Engineer: The target is mandelate racemase from Paenibacillus: MSMPHPVDTELDLNHSRIRDSSIRSIELFQLDRLAYQTIQGAAAAQDRTACLLKISSSGVNGWGLCALPVREPQFDFIKWTSVFGKLKGTSVADAIHFVHEHHSDWGLERYTAGKASLMDLASQYEGGRFFSRQSEVCNGLERSYLIDHSDRYFSFL

The starting antibody Fv is: VH: QVQLQQSGPRLVRPSQTLSLTCAISGDSISSSDSSWSWIRQSPSRGLEWLGRTFLLPTGINEYAVSVKSRITVNPDTSRNQFTLQLNSVTPEDTALYYCARRDYHGQGERSYYWGQGTLVTVSS VL: QSALTQPASVSGSPGQSITISCTGTSSEVGNGYKVTWYQQHPDKAPKVLLYTVSERPSGVSSRFSGSKSGNTASLTISGLQAEDQADYHCSSYSGSTGLVFGGGTKLTVL

Predicted structure:
């Protein structure tokens, strides 16, 4: 079967490195405007406060972006993002299944970031078939830059 | 142990360029968990951040609005140092200049390393 | 203009508690969590006491505590000691303004 272009690519969740590599660290960044524009492009309008999710396994990172419900009266960044801690120590394959199983109770935004970051991470184990512009930009930013350009930071290291 | 050693002139004439160097020992300037800053202190304005560099991989530089048109911060990874250039100085640039390293740990715990300070006088 | 406002001086006696204020805009203090407090003894570089409004680095005494209400962050030093006599600075970071400092507060221990 020939390699499809990236839009049509589906990951093989039975790939040995996806099954066997575990999530080592998880970092959450409530981005300020400058960091958001650096990642999304200088012309990007930021309508809502964004959360950047970094999931790391075996020396590689997967990145996901979502909006935060900061206008909700009971919103707490640490509490809201704490669900991602359940992924630490699980295999990449099991983490992907876990996120799918929690689609409804995590809500759209946490599901979106979780799925995007894990798919980005998993794609690197299939021989690095492609890197998104977002992933390349994020890997080019120092952790100190991301923390300084975040209004909140939380991690499972 | 990380140490920051400053060097550079202590007297600069108005309209000239102030150049200071901060050399790092005990660690590489290329650490991914650090940012590298210049800060100055004067009796009239107190502490004033001038700018910083996030070296790698992208090498982003950020400058204070007040000096943005006159300042450059240059890393030199091969010499394990970074420099400040401040163009077109006036007597109002007279201050004690510090370089600093800021590290980020755990849940945001920070370590700060400061150079010894260089008192620079700008006068004719 | 985004300078943070601190009182020029405060004083207290050994054993007392004192509070130093740091007032800015909503983007500097009110909505942000990047307030840092520094202690500076004469002829020394500043030392971080608190970051993220209220977090203490390893090795900093629990006598130092921080809080925020509205656009004002506060440093409280309880059980005042002679060695607490120093200058105290606050800072905040905003992506639009960079790092800004307060004017500094001289603490005198009587």
């Amino acid at each position: 079967m020939s390699m499809p272009h990236p839009v049509d690519t589906e990951l093989d969740l039975n790939h040995s490195r996806i099954r066997d590599s575990s999530i080592r660290s998880i970092e959450l960044f409530q981005l300020d405007r400058l960091a958001y524009q650096t990642i999304q492009g200088a012309a990007a309008a930021q309508d809502r406060t964004a959360c950047l999710l970094k999931i790391s396994s075996s020396g590689v990172n997967g990145w996901g972006l979502c909006a935060l419900p900061v206008r909700e009266p009971q919103f707490d960044f640490i509490k809201w993002t704490s669900v991602f801690g359940k992924l630490k120590g699980t295999s990449v394959a099991d983490a992907i299944h876990f996120v799918h199983e929690h689609h409804s109770d995590w809500g759209l935004e946490r599901y979106t970031a979780g799925k995007a970051s894990l798919m980005d991470l998993a794609s690197q184990y299939e021989g690095g078939r492609f890197f998104s512009r977002q992933s390349e930009v994020c890997n080019g930013l120092e952790r100190s830059y991301l923390i300084d350009h975040s209004d909140r930071y939380f991690s499972f290291l | 142990q990380v140490q920051l050693q400053q060097s550079g002139p202590r007297l600069v004439r108005p309209s000239q360029t102030l150049s200071l160097t901060c050399a790092i020992s005990g660690d590489s300037i290329s650490s991914s968990d650090s940012s590298w800053s210049w800060i100055r202190q004067s009796p009239s304005r107190g502490l004033e951040w001038l700018g910083r560099t996030f070296l790698l991989p992208t090498g982003i530089n950020e400058y204070a609005v007040s000096v943005k048109s006159r300042i450059t911060v240059n890393p030199d990874t091969s010499r394990n140092q970074f420099t400040l250039q401040l163009n077109s100085v006036t007597p109002e640039d007279t201050a004690l200049y510090y370089c600093a390293r800021r590290d980020y740990h755990g849940q945001g715990e920070r370590s700060y390393y400061w150079g010894q300070g260089t008192l620079v006088t700008v006068s004719s | 203009q985004s300078a943070l406002t601190q009182p020029a001086s405060v004083s207290g006696s050994p054993g007392q508690s004192i509070t130093i204020s740091c007032t800015g805009t909503s983007s500097e203090v009110g909505n942000g969590y990047k307030v840092t407090w520094y202690q500076q003894h004469p002829d020394k570089a500043p030392k971080v006491l608190l970051y993220t409004v209220s977090e203490r680095p390893s090795g900093v005494s629990s006598r130092f505590s921080g809080s925020k209400s509205g656009n004002t962050a506060s440093l409280t030093i309880s059980g005042l000691q002679a060695e607490d006599q120093a200058d105290y600075h606050c800072s905040s970071y905003s992506g639009s303004t960079g790092l800004v400092f307060g004017g500094g507060t001289k603490l005198t221990v009587l």

Analyst: Every structure and change in binding here is predicted, not measured.

Engineer: With each chain numbered sequentially, how would you classify the effect of VH Tyr104Asn on affinity: enhancing, neutral or detrimental?

Analyst: Detrimental, by prediction. In CDR-H3, this tyrosine lies against the target's helical Ser144, Ile147 and Asp148 and hydrogen-bonds to Asp148. The mutant cannot be placed reliably, but asparagine is probably too small to cover that surface. The starting design remains the reference.

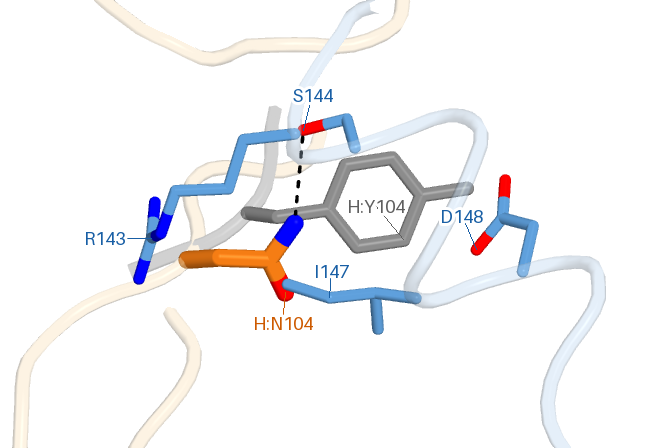
VH Tyr104Asn near target Arg143, Ser144, Ile147 and Asp148, with the old side chain gray, the new one orange and target residues blue. These views use one predicted model apiece and draw its polar contacts as dashes; the text counts only contacts that most of the models share.

Engineer: Does VH Phe54Tyr weaken binding?

Analyst: No, it is predicted to strengthen it. The CDR-H2 phenylalanine rests on target Ser144 and Tyr145. Tyrosine keeps both contacts and also touches and hydrogen-bonds to target Asp148. The likely benefit is a hydroxyl that reaches the carboxylate without sacrificing ring packing. This mutant becomes the reference.

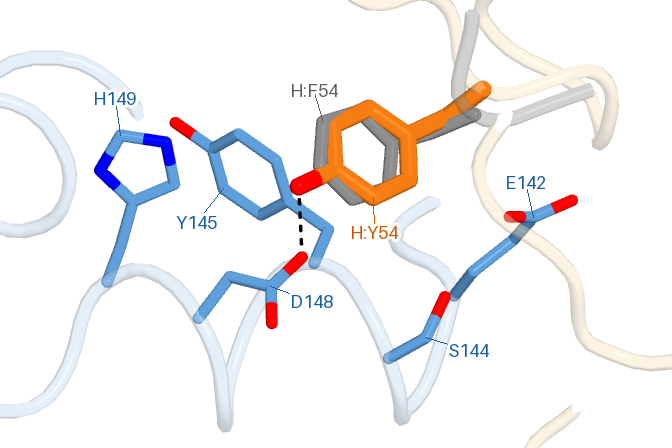
VH Phe54Tyr beside target Ser144, Tyr145 and Asp148.

Engineer: Suppose VH Asp33Arg + Arg102Lys were present. Would this be a poorer binder?

Analyst: Yes, a poorer one in the model. VH Asp33 in CDR-H1 contacts target Arg143, whereas arginine finds no stable partner, perhaps because like charges repel. In CDR-H3, lysine preserves the salt bridge from VH position 102 to target Asp148, though it offers fewer hydrogen-bonding geometries than arginine. Either mutation could be responsible, and neither is kept.

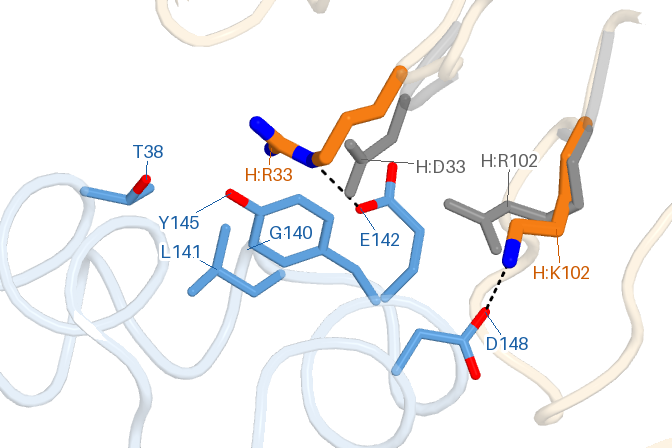
VH Asp33Arg + Arg102Lys, with the old binder laid onto the new pose, near target Glu142, Tyr145 and Asp148.

Engineer: True or false: VH Tyr54Phe + Leu56Asn would cost some binding.

Analyst: True, predicted binding falls, so the reference stands. Phenylalanine retains the ring contacts but loses the hydrogen bond to target Asp148. Asparagine, like leucine, touches target Glu142 and bonds to it through the binder's backbone. VL Lys34 gains a salt bridge to target Asp151, evidently without compensating. The earlier single mutation at VH position 54 suggests the missing hydroxyl contributes.

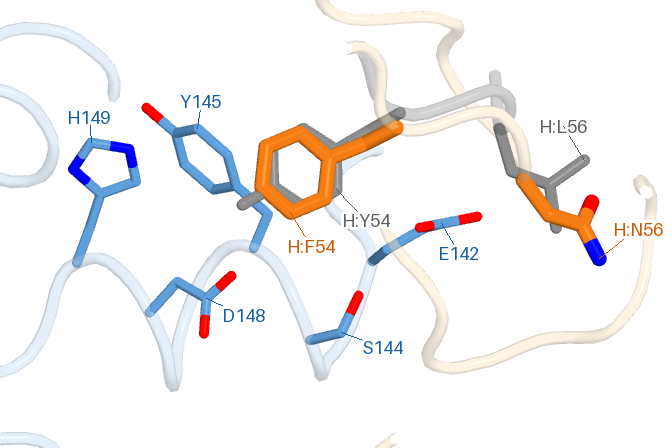
VH Tyr54Phe + Leu56Asn near target Glu142, Tyr145 and Asp148.

Engineer: What does VH Ser35Arg do to the strength of the complex?

Analyst: It weakens it greatly, by prediction. This CDR-H1 serine only grazes target Ser144 and Asp148. With no dependable structure for the mutant, the cause is uncertain, but arginine may be too bulky here despite the nearby negative charge. Serine stays.

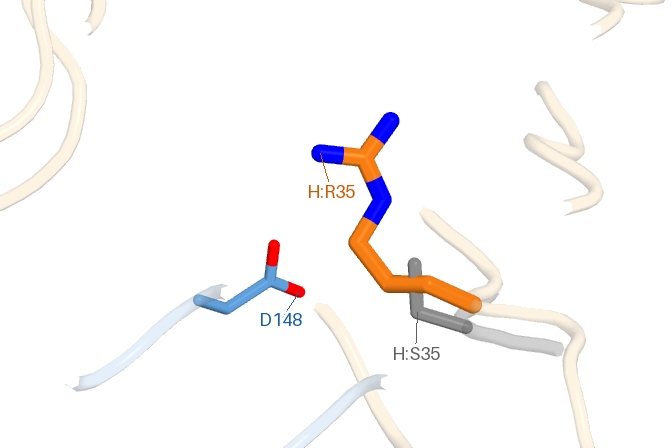
VH Ser35Arg beside target Asp148.

Engineer: Is VH Asp33Glu enhancing, neutral or detrimental for affinity?

Analyst: Neutral, as computed. Both acids lie against target Arg143, so the extra methylene seems tolerable with the charge preserved. VH Pro57 loses contact with target Gly140 at no apparent net cost. The reference keeps aspartate.

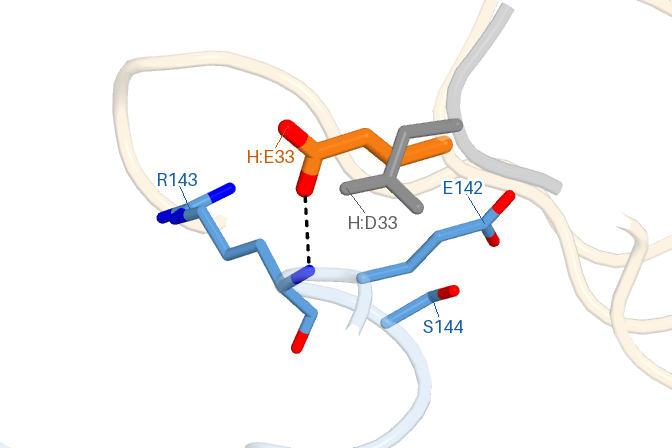
VH Asp33Glu near target Glu142, Arg143 and Ser144.

Engineer: Does VH Tyr54Lys weaken binding?

Analyst: Yes, predicted binding drops sharply. Tyrosine covers target Ser144, Tyr145 and Asp148, while the lysine mutant has no trustworthy placement. A flexible, positive chain apparently cannot replace the ring and its hydrogen bond, even among acidic neighbours. Tyrosine stays.

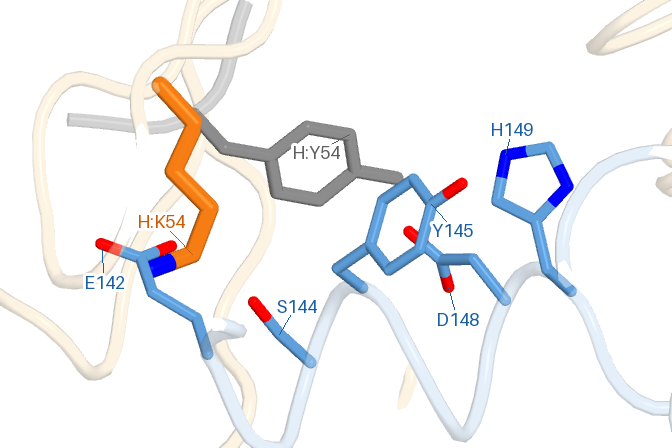
VH Tyr54Lys laid onto the reference pose, near target Ser144, Tyr145 and Asp148.

Engineer: Suppose the antibody carried VH Leu56Arg. Would it be a poorer binder?

Analyst: No, it is expected to be about as good as before. Leucine contacts target Glu142 and makes a backbone hydrogen bond to it. Arginine adds a salt bridge there, contact with target Leu141 and a hydrogen bond to the backbone of target Asn139, while VH Pro57 leaves target Gly140. The cost of ordering and desolvating arginine may cancel its gains. The reference is unchanged.

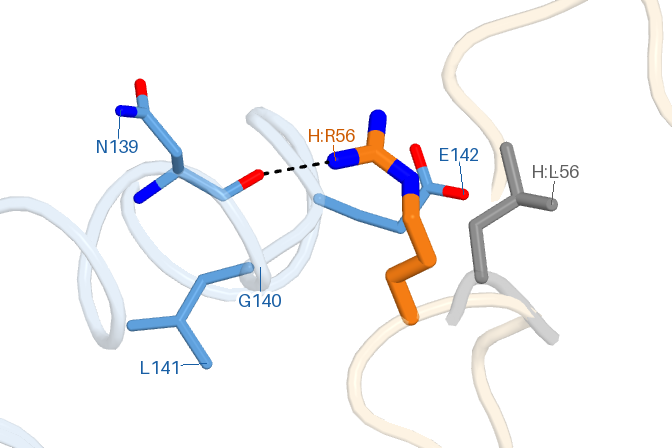
VH Leu56Arg beside target Asn139, Gly140, Leu141 and Glu142.

Engineer: True or false: VH Leu56Gly would cost some binding.

Analyst: False; it gains binding in the model and becomes the reference. Leucine's packing against target Glu142 disappears, but the backbone hydrogen bond survives. VH Tyr104 gains a backbone bond to target Arg143, while VH Arg52 and Glu62 lose packing against target Asp148 and His149, respectively. These contacts do not clearly explain the gain; glycine may let CDR-H2 turn with less strain.

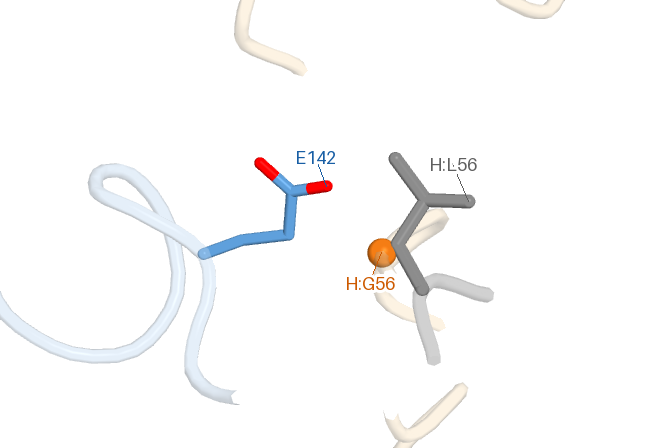
VH Leu56Gly beside target Glu142.

Engineer: What does VH His105Thr do to the strength of the complex?

Analyst: It is predicted to weaken it, so histidine stays. Both residues bond to target Arg143 through their backbone. However, neighbouring VH Tyr104 loses its own backbone bond to that arginine and its packing against target Asp148, although VH Glu62 regains contact with target His149. Threonine branches close to the backbone and may shift CDR-H3.

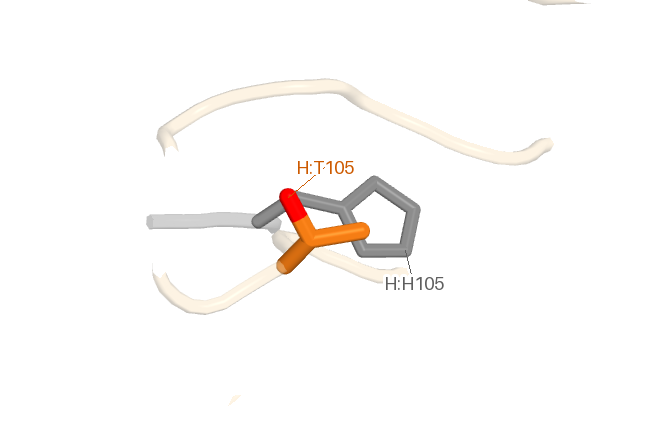
VH His105Thr, with no target residue close enough to be drawn.

Engineer: How would you classify VH Tyr54His: enhancing, neutral or detrimental?

Analyst: Neutral for predicted affinity. Histidine gives up the hydrogen bond to target Asp148 but retains the ring contacts and bonds to target Ser144 and the Tyr145 backbone. It and nearby CDR-H2 residues also engage target Glu142, while VH Ser34 loses its backbone bond to target Ser144. A ring that can hydrogen-bond seems to be the shared requirement. The reference keeps tyrosine.

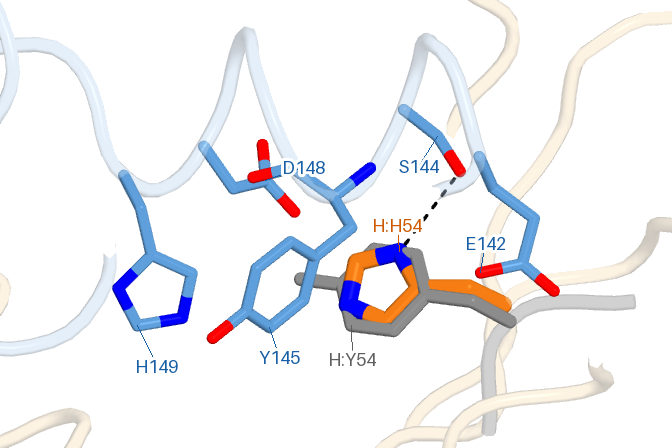
VH Tyr54His near target Glu142, Ser144, Tyr145 and Asp148.

Engineer: With VH Gly56 now in place, does VH Tyr54Lys weaken binding?

Analyst: Yes, the computed loss is again large, and the mutant is dropped. Tyrosine's contacts with target Ser144, Tyr145 and Asp148 give way to an uncertain arrangement. Any freedom that glycine gives the loop appears insufficient to accommodate lysine.

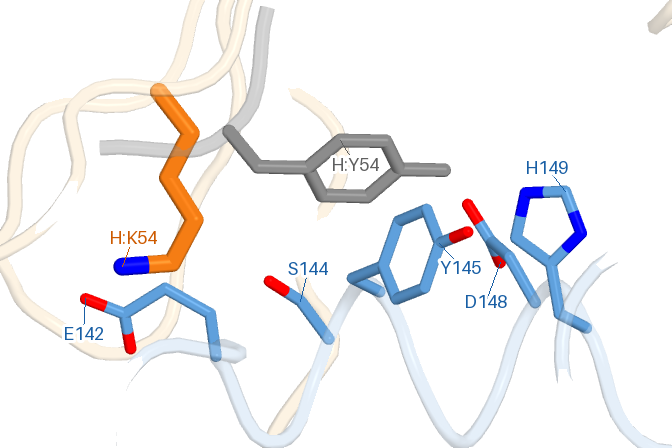
VH Tyr54Lys overlaid on the reference pose, beside target Glu142, Tyr145 and Asp148.

Engineer: Suppose VH Tyr54Asn + Tyr104Asn were present. Would the antibody be a poorer binder?

Analyst: Yes, a far poorer one by prediction. VH Asn54 touches only target Glu142, while VH Asn104 keeps contact with target Ile147 and the backbone bond to target Arg143. Both positions lose target Ser144 and Asp148, and new contacts elsewhere do not make up for it. Removing both rings probably uncovers much of the helix, though their shares cannot be separated. Both tyrosines stay.

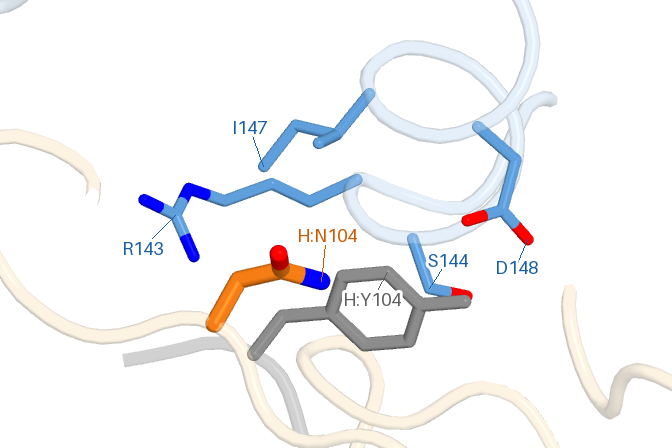
The VH Tyr104Asn mutation of this pair, near target Arg143, Ser144, Ile147 and Asp148.

Engineer: True or false: VH Tyr104Thr would cost some binding.

Analyst: True, modelled binding declines, and the reference stands. Threonine still touches target Ile147 but loses tyrosine's contacts with target Arg143, Ser144 and Asp148. New contacts from VH Tyr54 to target Glu142 and VL Lys34 to target Asp32 do not offset this. A hydroxyl seems insufficient without the ring's reach.

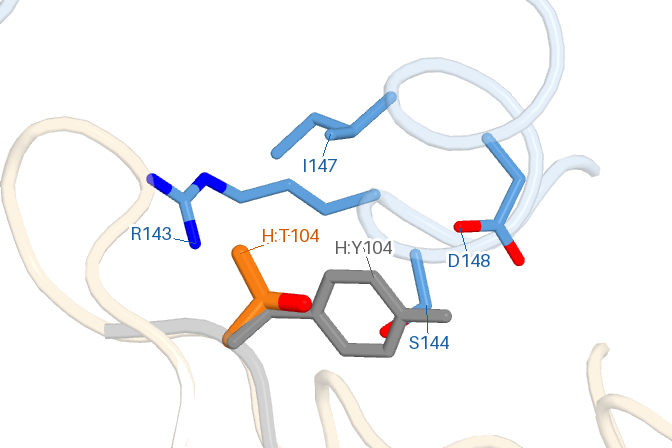
VH Tyr104Thr beside target Arg143, Ser144, Ile147 and Asp148.

Engineer: What does VH Gly106Leu + Arg110Asp do to the strength of the complex?

Analyst: It strengthens the predicted complex, and both CDR-H3 mutations enter the reference. Glycine's backbone bonds to target Arg143 and Ser155 give way to leucine packing against target Arg143 and Leu157. VH Arg110 only brushes target Ile147, and aspartate makes no lasting contact. VH Asp33 also loses a salt bridge to target Arg143. Burying nonpolar surface may help, as may the altered charge, but neither mutation is tested alone.

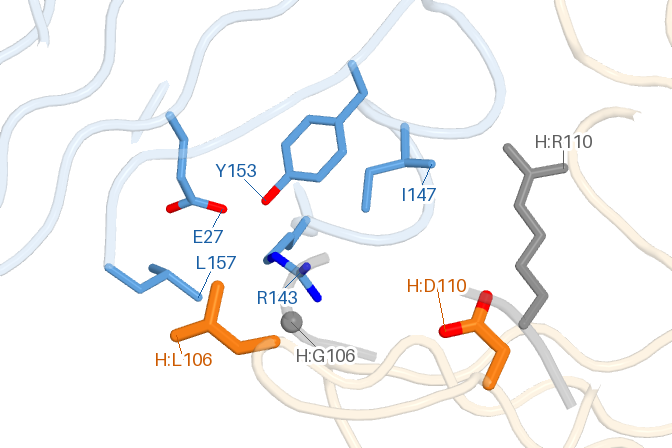
VH Gly106Leu + Arg110Asp near target Arg143, Ile147 and Leu157.

Engineer: Is VH Tyr104Gln + Leu106Ile enhancing, neutral or detrimental?

Analyst: Detrimental in the model, so neither is kept. Glutamine retains target Ser144 and Ile147 but loses target Asp148 and the backbone bond to target Arg143. Isoleucine keeps leucine's partners and adds target Glu27. Other VH contacts appear, while VL Tyr33 loses a backbone bond to target Asp151 and VL Tyr93 its packing against target His149. Earlier results make the lost tyrosine the likelier cause, without excluding isoleucine.

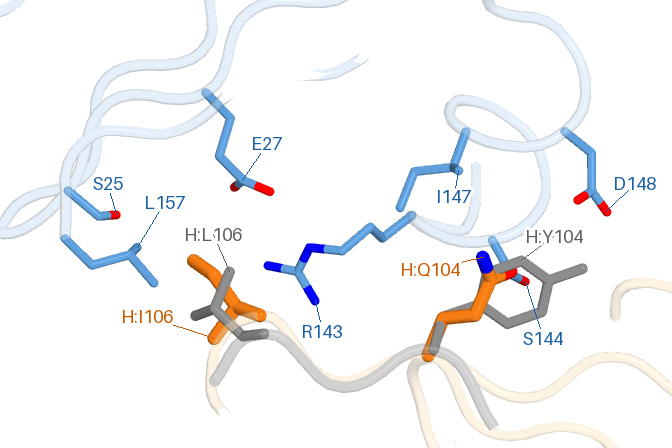
VH Tyr104Gln + Leu106Ile near target Glu27, Arg143, Ile147, Asp148 and Leu157.

Engineer: Which design is best overall?

Analyst: The one carrying VH Phe54Tyr + Leu56Gly + Gly106Leu + Arg110Asp. It is predicted to bind far better than the start, with a confidently modelled interface. Its sequence is: VH: QVQLQQSGPRLVRPSQTLSLTCAISGDSISSSDSSWSWIRQSPSRGLEWLGRTYLGPTGINEYAVSVKSRITVNPDTSRNQFTLQLNSVTPEDTALYYCARRDYHLQGEDSYYWGQGTLVTVSS VL: QSALTQPASVSGSPGQSITISCTGTSSEVGNGYKVTWYQQHPDKAPKVLLYTVSERPSGVSSRFSGSKSGNTASLTISGLQAEDQADYHCSSYSGSTGLVFGGGTKLTVL

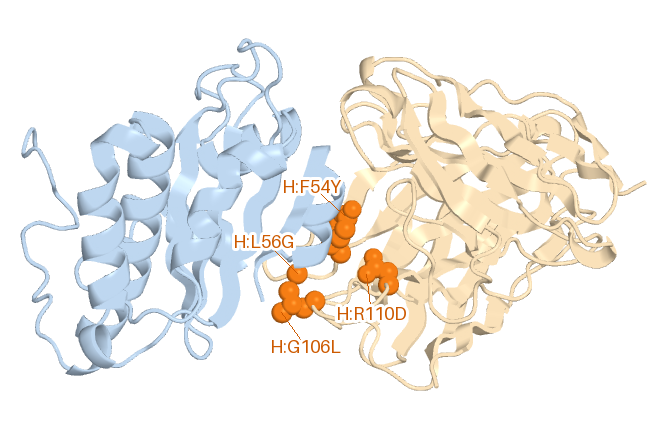
The whole final complex, with the target pale blue, the binder pale orange and side chains that differ from the start as orange spheres.

Engineer: What does this target want from a binder?

Analyst: The predictions favor rings that can hydrogen-bond against the target helix from Arg143 to His149: tyrosine at VH position 104, and tyrosine or histidine at VH position 54. Target Asp148 is the hub, accepting hydrogen bonds from both tyrosines and salt bridges from VH Arg52 and Arg102. VH Glu62 and VL Tyr93 hold target His149 beside it.

Around that core, they favor glycine at VH position 56, histidine at 105, and leucine at 106 together with aspartate at 110. Either acid suits VH position 33. They disfavor lysine or a purely nonpolar ring at VH position 54, smaller polar residues at 104, threonine at 105 and arginine at 35. Extra contacts alone do not ensure better predicted binding, so preserving the fit around target Asp148 comes first.